The site on 7-carboxy-7-deazaguanine synthase from a Planctomycetota bacterium poses a mixed chemical problem. Nonpolar side chains on its strands and loops lie among acidic and basic ones, so a binder must cover the greasy surface without burying charges unpaired. The binder here is a nanobody, numbered sequentially along its chain. All structures and binding effects are computed, and none comes from experiment.

Target sequence: MDSGKGHLLEIFSSWQGEGPYAGLRQIFVRLSGCHLRCVYCDTPESWERAGAWTMNGQKRSNPTTVAETLDAIRSLGPHPSVSLTGGEPVIQAEFVREVALGVREMGMKTYLDTSGTLSDRLAVCADAIDIFAFDIKLPSWPGVRSDWDDVARCLGLARGREAFVKIVVMQDTREEDLARAARMVPPEMALILQLATPVNPSTVPPDGETLARLRRACGRDVSVMPQLHVIAGWK

Starting nanobody: DVQLQESGGGLVQAGGSLRLSCAASGSIDSFRQKGWWRQAPGKEREFVARIWGVLPPSLADSVKGRFTISIDSAENTLALQMNRLKPEDTAVYYCFASFGRSYWGQGTQVTVSS

The two are predicted to dock like this:
């Protein structure tokens, strides 16, 4: 894949619905392609590389260039930050890096939403990222392949940087898996338990007793959040 | 560029209290994350407390239950109330604020005598 081109799904302006940046405007650059098939994924259309991507109801061909991507971002006007998200954006780490550098030149912060499972790919683009949003996947979930060493290396790349960790939790989340993940998160990084949105029968959010047990199992300070964009109806 | 300035440090007996304050030259509310780190002699700088967007305030385990972080938007200041101080709390305390890029104050010395 040419590092000057990438595969997108969509670019749009909206409000961040997760983590400490919930409620702030962002431009979302959703890349297409993911190495995971998480049961709780709410954007399964991003799993495969797409032939086209959309902005403002208009289709554009993939692959797209860094310049075309930056022009699209610029056309949406100034925002506090640009979210590089998707399936898994770092699969296309070279393209992501070049886009992120251009975003910085426009005076906006770069925000990366990543699974933290591809440490060699993250290393390629990490120097261009201002804010790291890790969505750490627990190994007992269907469609997840986790290498705890990869997760540790990804978190290590973000030490000294602005970073936080989200972990999706469900009624059947195993306490031992969550506890292990929580121990890996440096104390300076916020840890957020993201309540699952029921996208199919197997994605049941934890009830109050389960949530209390899961919070205790973390052995550290954690925050609990629903997906605000789902509740509020943001795109 | 934003300038951050700490005040309120000093010498205090174990069990005592201090209140640190951090004044900002620009609006402190423009930063999504703000907080306090500290550095003891011979040690690396370590996290103490933060306020980050919509998240509840977060504190390091070593200070939880003893320290409280707050913002006074009217005075444009960030505060750290430190109660039941221990000799292990002796450090230079740094105010920080960030939105991707971090800004740090010059630090204020807190010394807790036994």
């Amino acid at each position: 894949m040419d590092s000057g081109k990438g595969h997108l799904l969509e670019i749009f302006s909206s409000w961040q619905g997760e983590g400490p940046y919930a409620g702030l405007r962002q431009i979302f650059v959703r890349l297409s392609g993911c190495h995971l098939r998480c049961v709780y994924c709410d954007t399964p259309e991003s799993w495969e590389r797409a032939g086209a991507w959309t902005m403002n109801g208009q289709k554009r061909s993939n692959p797209t260039t860094v310049a075309e991507t930056l022009d699209a971002i610029r056309s949406l006007g100034p925002h506090p930050s640009v979210s590089l998200t998707g399936g898994e954006p770092v699969i296309q780490a070279e393209f992501v890096r070049e886009v992120a550098l251009g975003v910085r030149e426009m005076g906006m912060k770069t925000y990366l939403d990543t699974s933290g499972t591809l440490s060699d790919r993250l290393a390629v683009c990490a120097d261009a990222i201002d804010i790291f949003a890790f969505d750490i996947k627990l190994p007992s979930w269907p469609g997840v392949r986790s290498d705890w060493d990869d997760v540790a290396r990804c978190l290590g790349l973000a030490r000294g940087r602005e970073a936080f960790v989200k972990i999706v939790v469900m009624q059947d989340t195993r306490e031992e898996d969550l506890a292990r993940a929580a121990r890996m998160v440096p104390p300076e990084m916020a840890l957020i338990l993201q309540l699952a949105t029921p996208v199919n029968p197997s994605t049941v959010p934890p009830d109050g007793e389960t949530l209390a047990r899961l919070r205790r199992a973390c052995g550290r300070d954690v925050s609990v959040m629903p997906q605000l964009h789902v509740i509020a109806g943001w795109k | 560029d934003v300038q951050l300035q700490e005040s309120g440090g000093g010498l205090v007996q174990a069990g005592g209290s201090l209140r640190l304050s951090c004044a900002a030259s620009g609006s402190i509310d423009s930063f999504r994350q703000k907080g306090w780190w500290r550095q003891a002699p011979g040690k690396e700088r370590e996290f103490v407390a933060r306020i980050w967007g919509v998240l509840p305030p977060s504190l390091a385990d070593s200070v939880k239950g003893r320290f409280t972080i707050s913002i006074d938007s009217a005075e444009n200041t960030l505060a750290l109330q430190m109660n039941r101080l221990k000799p292990e709390d002796t450090a230079v305390y740094y105010c920080f604020a960030s939105f991707g890029r971090s800004y740090w104050g010059q630090g204020t010395q807190v010394t807790v005598s036994s």

At the start, the binder's Arg32 (CDR1), Trp52 and Leu55 (CDR2) and Phe99 (CDR3) gather around the target's Pro20–Tyr21 loop. Each trial mutates the working design, the best so far, and is compared with it.

## Trial 1: All three CDRs

Arg32Ile+Gly53Asn+Gly100Leu scores far below the starting design. Arg32 had hydrogen-bonded to the backbone of target Pro20, Gly53 grazed that proline, and the Gly100 backbone bonded to target Glu162. The variant cannot be placed reliably, so its contacts cannot apportion the loss.

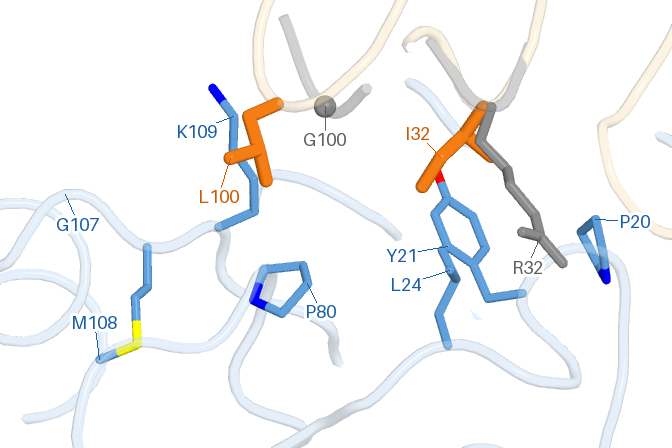
Gly100Leu and Arg32Ile, overlaid on the earlier pose near target Pro20, Tyr21 and Lys109, with old side chains gray, new ones orange and target residues blue. Only one of the repeated predictions is pictured each time, with dashes for its possible hydrogen bonds; some don't hold up in repeat predictions, and the text doesn't count them.

## Trial 2: Positions 50, 58 and 100

Arg50Gln+Ser58Pro+Gly100Thr brings a large predicted loss. In CDR2, Arg50 had bonded to the backbone of target Glu188, and Ser58 to target Asp221, a bond proline cannot donate. No dependable pose emerges. Replacing Gly100 is the feature shared with the previous trial.

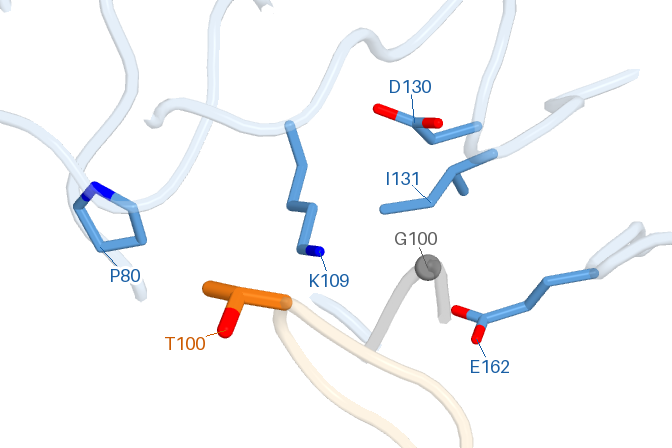
Gly100Thr, overlaid on the earlier pose near target Lys109, Ile131 and Glu162.

## Trial 3: Ring size at 52

Trp52Phe is predicted to bind more tightly. The smaller ring gives up target Ala163 but still lies against target Pro20, Tyr21, Glu162, Phe164 and Ala190. It may fit this largely nonpolar hollow more comfortably than the indole. Phe52 enters the working design.

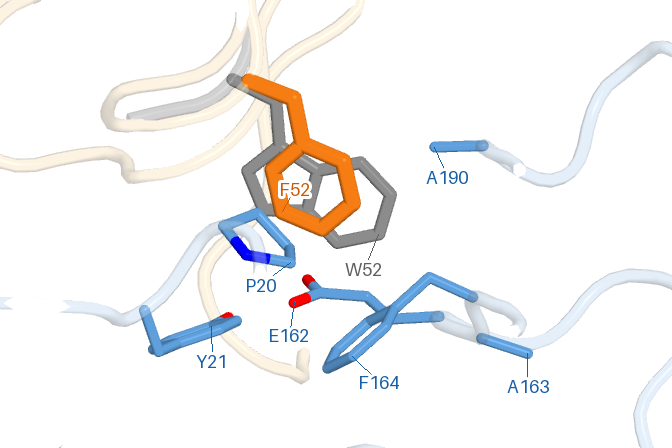
Trp52Phe among target Pro20, Tyr21, Glu162 and Phe164.

## Trial 4: Lysine in CDR3

With Gly100Lys, predicted affinity decreases sharply. The backbone still bonds to target Glu162, but the lysine forms no salt bridge. Elsewhere, binder Arg32 loses its bond to target Ala22, while framework Phe47 shifts from target Glu188 to Asp221 and binder Arg50 pairs with that aspartate. A side chain at 100 may force the nanobody to reseat, or disfavor a backbone shape that glycine allows.

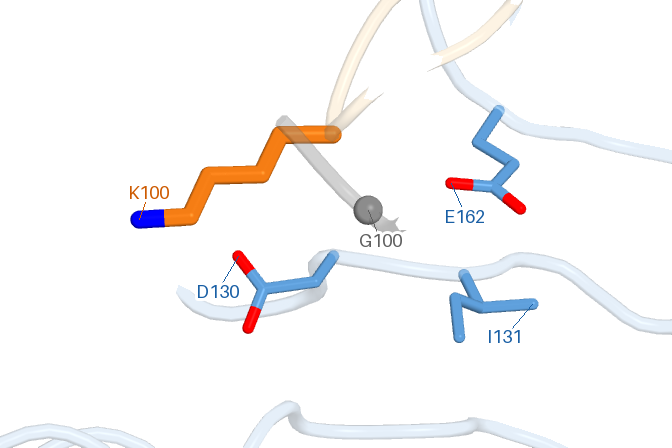
Gly100Lys beside target Asp130, Ile131 and Glu162.

## Trial 5: Positions 32 and 52

Arg32Val+Phe52Tyr scores above the working design. Val32 surrenders the arginine's backbone bonds to target Pro20 and Ala22 but stays against Tyr21. Tyr52 keeps the ring contacts and adds a hydrogen bond to target Glu162. Binder Val54 now rests on target Pro20 and bonds to it backbone to backbone. Both mutations are carried forward, with their separate contributions unknown.

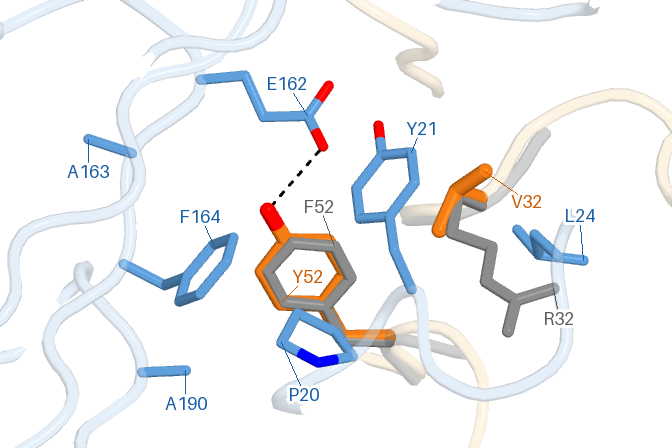
Phe52Tyr and Arg32Val around target Pro20, Tyr21 and Glu162.

## Trial 6: Alanine at 52

Tyr52Ala leaves predicted affinity essentially unchanged. Alanine reaches only target Pro20, and binder Val54 loses its hold there. New contacts may compensate: binder Val32 meets target Pro20, Gln33 bonds to target Tyr21, and Arg50 to the backbone of target Pro187. The ring is thus dispensable here despite its broad contact, though the working design keeps Tyr52.

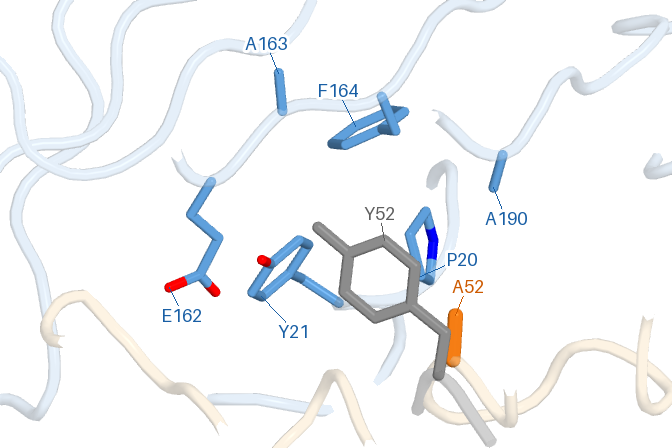
Tyr52Ala facing target Pro20, Tyr21, Glu162 and Phe164.

## Trial 7: Two arginines and a leucine

Arg50His+Leu59Val+Arg101Thr yields a predicted gain. His50 drops the bond to target Glu188 but removes a positive charge near target Arg220. Val59, in CDR2, brushes target Asp221, where leucine made no lasting contact. In CDR3, Thr101 hydrogen-bonds to target Lys109, which the arginine only skimmed. Easing repulsion is a plausible explanation, but no mutation is isolated. All three join the working design.

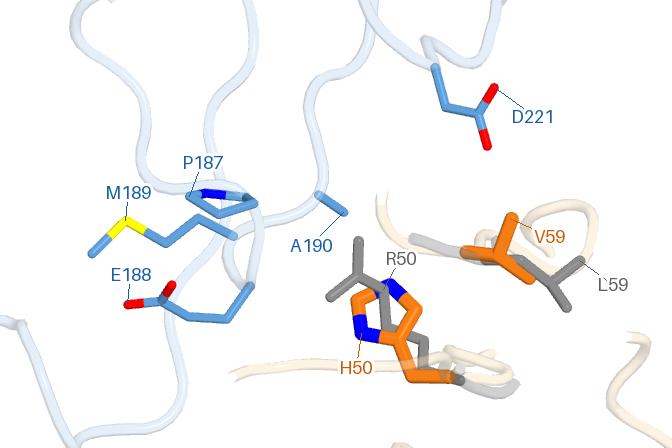
Arg50His and Leu59Val near target Glu188, Ala190 and Asp221.

## Trial 8: Isoleucine at 54

Val54Ile scores level with the working design. Isoleucine preserves the packing and backbone bond with target Pro20 and also reaches target Met225. That extra nonpolar contact brings no evident benefit, and Val54 stays.

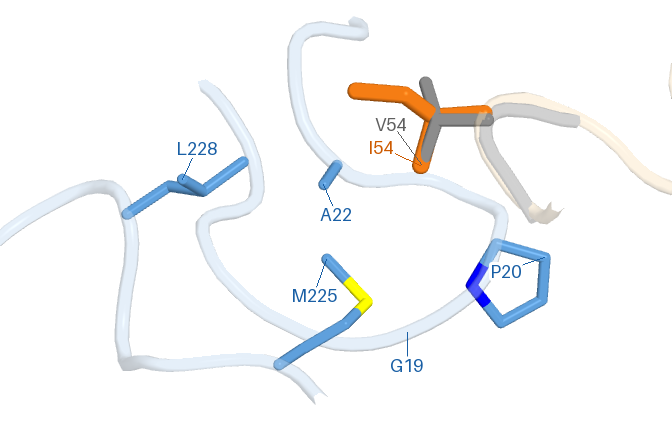
Val54Ile beside target Pro20 and Met225.

## Trial 9: Two small CDR2 residues

Gly53Gln+Ser58Thr is predicted to bind more weakly. Gln53 finds no stable partner, and Thr58 lacks the serine's bond to target Asp221. Binder Tyr52 leaves target Tyr21 and Phe164, and Val54 loses its backbone bond. Although binder His50 and Leu55 gain contacts, the added bulk seems to unsettle CDR2. Neither mutation is kept.

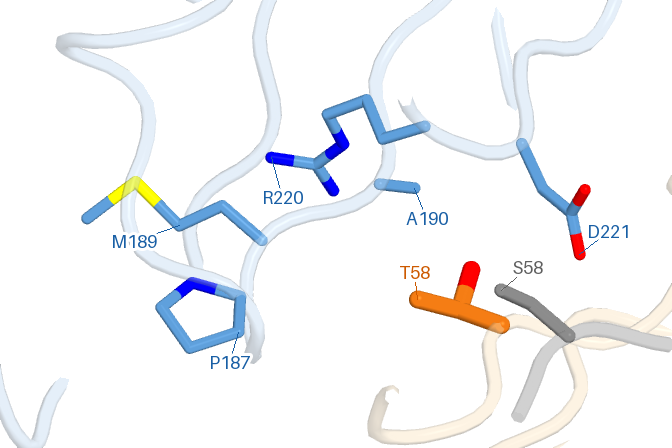
Ser58Thr near target Pro187, Arg220 and Asp221.

## Trial 10: Threonine at 98

Ser98Thr makes no appreciable difference to predicted binding. This CDR3 residue trades its hydrogen bond with target Glu162 for simple packing, and binder Tyr52 slips off target Tyr21. The serine's bond appears replaceable, but Ser98 remains.

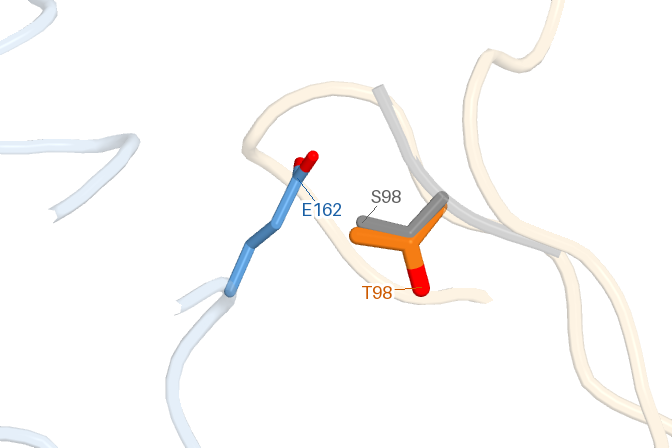
Ser98Thr beside target Glu162.

## Trial 11: Redistributing bulk in CDR2

Tyr52Leu+Leu55Phe+Ser58Thr scores far below the working design. Leu52 retains only target Pro20 and Ala190. Phe55 extends beyond the leucine's partners, target Pro20 and Ile192, to Gly19, Ser223 and Met225. Thr58 touches target Asp221 without bonding. Binder Val54 loses its backbone bond, and Phe47 leaves target Pro187 and Glu188. Since alanine was tolerated at 52, a displaced loop is a likelier cause than the missing ring alone.

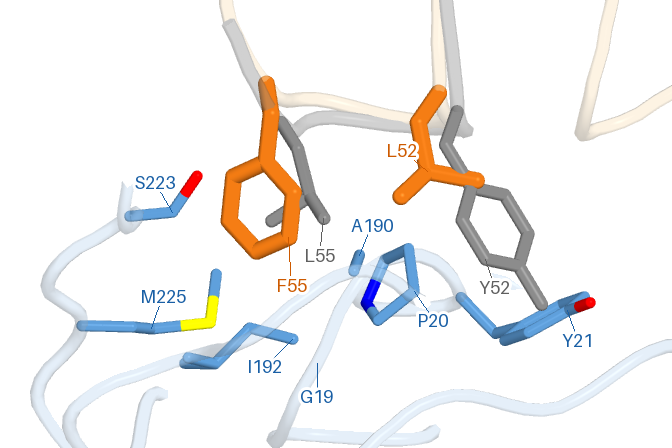
Leu55Phe and Tyr52Leu around target Pro20, Ile192 and Met225.

## Trial 12: Positions 55 and 100

Predicted affinity decreases steeply with Leu55Met+Gly100Asn. The pose is too uncertain to show whether methionine inherits the leucine's contacts with target Pro20 and Ile192. The loss agrees with the other Gly100 replacements, so it says little about methionine itself.

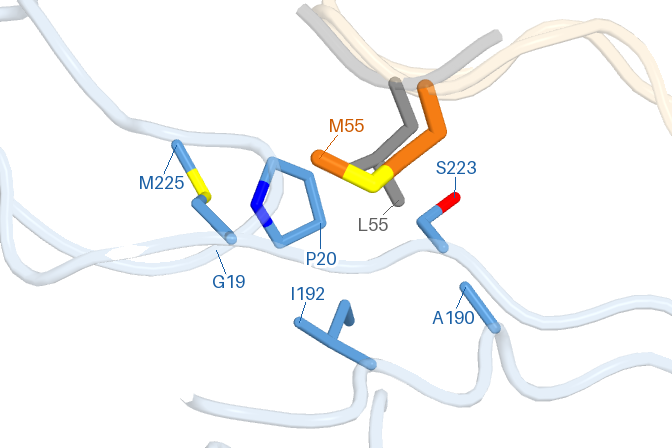
Leu55Met near target Pro20, Ile192 and Met225.

## Trial 13: Smaller nonpolar side chains

Val32Ala+Tyr52Leu+Phe99Leu gives a large predicted loss. All three original residues touched target Tyr21, and Phe99 also covered target Pro80, Lys109 and Ile131. Shrinking them together may strip too much packing from that tyrosine, though no trustworthy pose is available to confirm it.

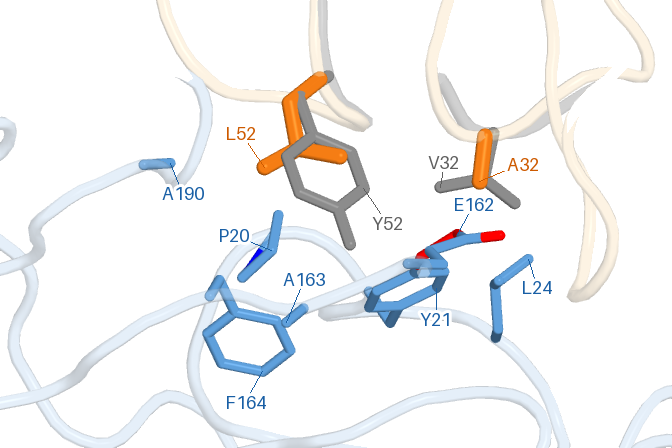
Tyr52Leu and Val32Ala near target Pro20, Tyr21 and Phe164.

## Trial 14: Positions 55, 58 and 98

Leu55Phe+Ser58Asn+Ser98Lys is predicted to bind much more weakly. Phe55 again spreads toward target Met225, while Asn58 and Lys98 lose the serines' bonds to target Asp221 and Glu162. The lysine forms no salt bridge despite the nearby acid. Binder Val54 also comes away from target Pro20, suggesting that the wider reach of Phe55 cannot offset the disrupted contacts.

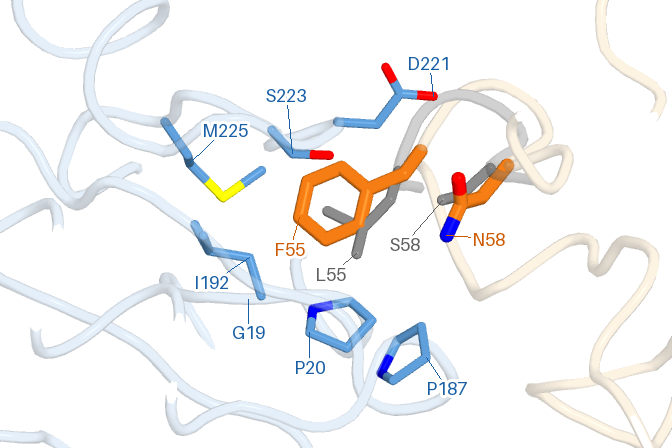
Leu55Phe and Ser58Asn near target Pro20, Ile192 and Asp221.

## Trial 15: Positions 52, 53 and 58

Tyr52Phe+Gly53Pro+Ser58Thr falls far below the working design. Phe52 now meets only target Pro20 and Ala190, Pro53 has no steady partner, and Thr58 again fails to bond to target Asp221. Binder Val54 loses its backbone bond too. Phenylalanine served well earlier, which points toward a stiffened loop at 53 or branching at 58.

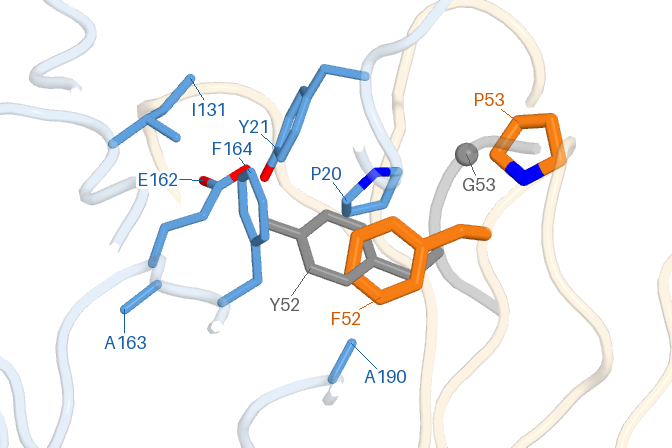
Tyr52Phe and Gly53Pro near target Pro20, Tyr21 and Ala190.

## Trial 16: Serine at 101

Thr101Ser scores about the same as the working design. Serine keeps the hydrogen bond to target Lys109, so the threonine's methyl group seems unimportant. Thr101 stays.

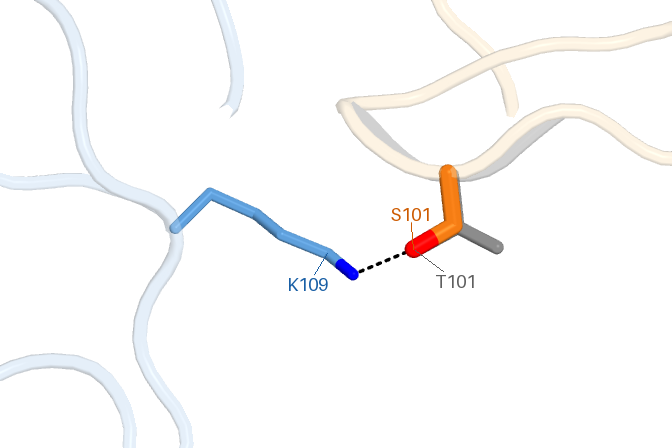
Thr101Ser beside target Lys109.

## Trial 17: Arginine at 50

His50Arg produces neither a predicted gain nor a loss. Arginine restores the backbone bond to target Glu188 and packing on Ala190, along with the like charge near Arg220. Framework Lys64 loses its salt bridge to target Asp221. These effects may cancel, and they suggest that the gain in trial 7 owes more to positions 59 or 101. His50 is retained.

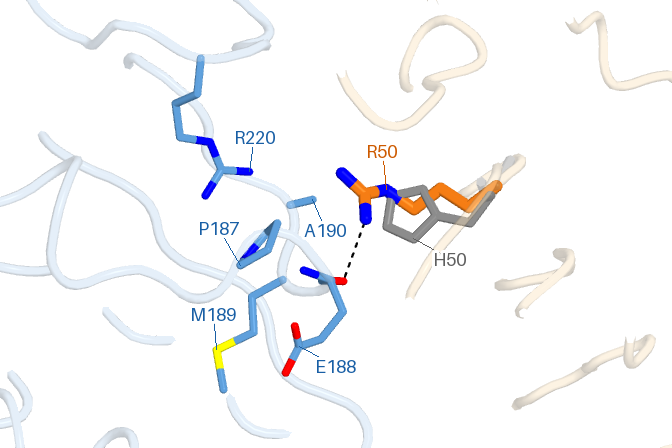
His50Arg near target Glu188, Ala190 and Arg220.

## What the predictions favor

The best design is that of trial 7, carrying Arg32Val+Arg50His+Trp52Tyr+Leu59Val+Arg101Thr. It scores far above the start, and its interface is modelled with confidence.

Final nanobody: DVQLQESGGGLVQAGGSLRLSCAASGSIDSFVQKGWWRQAPGKEREFVAHIYGVLPPSVADSVKGRFTISIDSAENTLALQMNRLKPEDTAVYYCFASFGTSYWGQGTQVTVSS

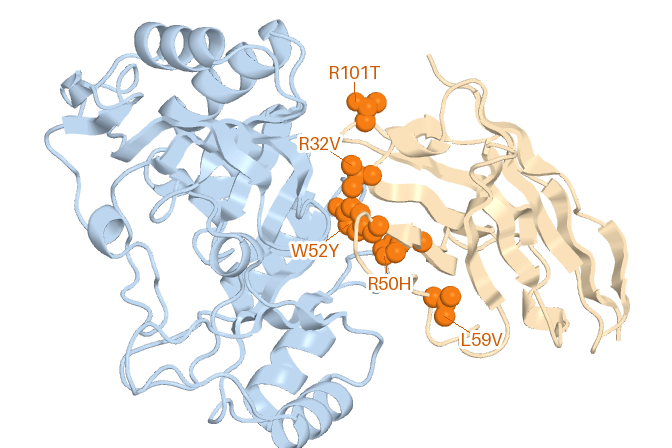
The final complex, with the target pale blue, the binder pale orange and side chains that differ from the start as orange spheres.

The predictions favor nonpolar cover for the target's Pro20–Tyr21 loop, supplied by binder Val32, Tyr52, Val54, Leu55 and Phe99. Position 52 prefers phenylalanine to tryptophan, and with Val32 present, tyrosine and alanine do equally well. Position 54 accepts valine or isoleucine, both bonding through the backbone to target Pro20.

Around this patch, small hydroxyl residues suit the target's charges: binder Ser58 at Asp221, serine or threonine at 98 beside Glu162, and either at 101 beside Lys109. Framework Trp37 and Phe47 rest on target Glu188 and Lys64 pairs with Asp221, though none was varied. Position 50 takes histidine or arginine.

Above all, the predictions favor keeping Gly100: every variant replacing it scores far lower, including lysine alone. Changing Gly53, Leu55, Ser58 or Phe99 also accompanies predicted losses, but only in combinations, so those cautions are less certain. Avoid adding bulk merely to reach more of the target, particularly if it pulls CDR2 away from target Pro20.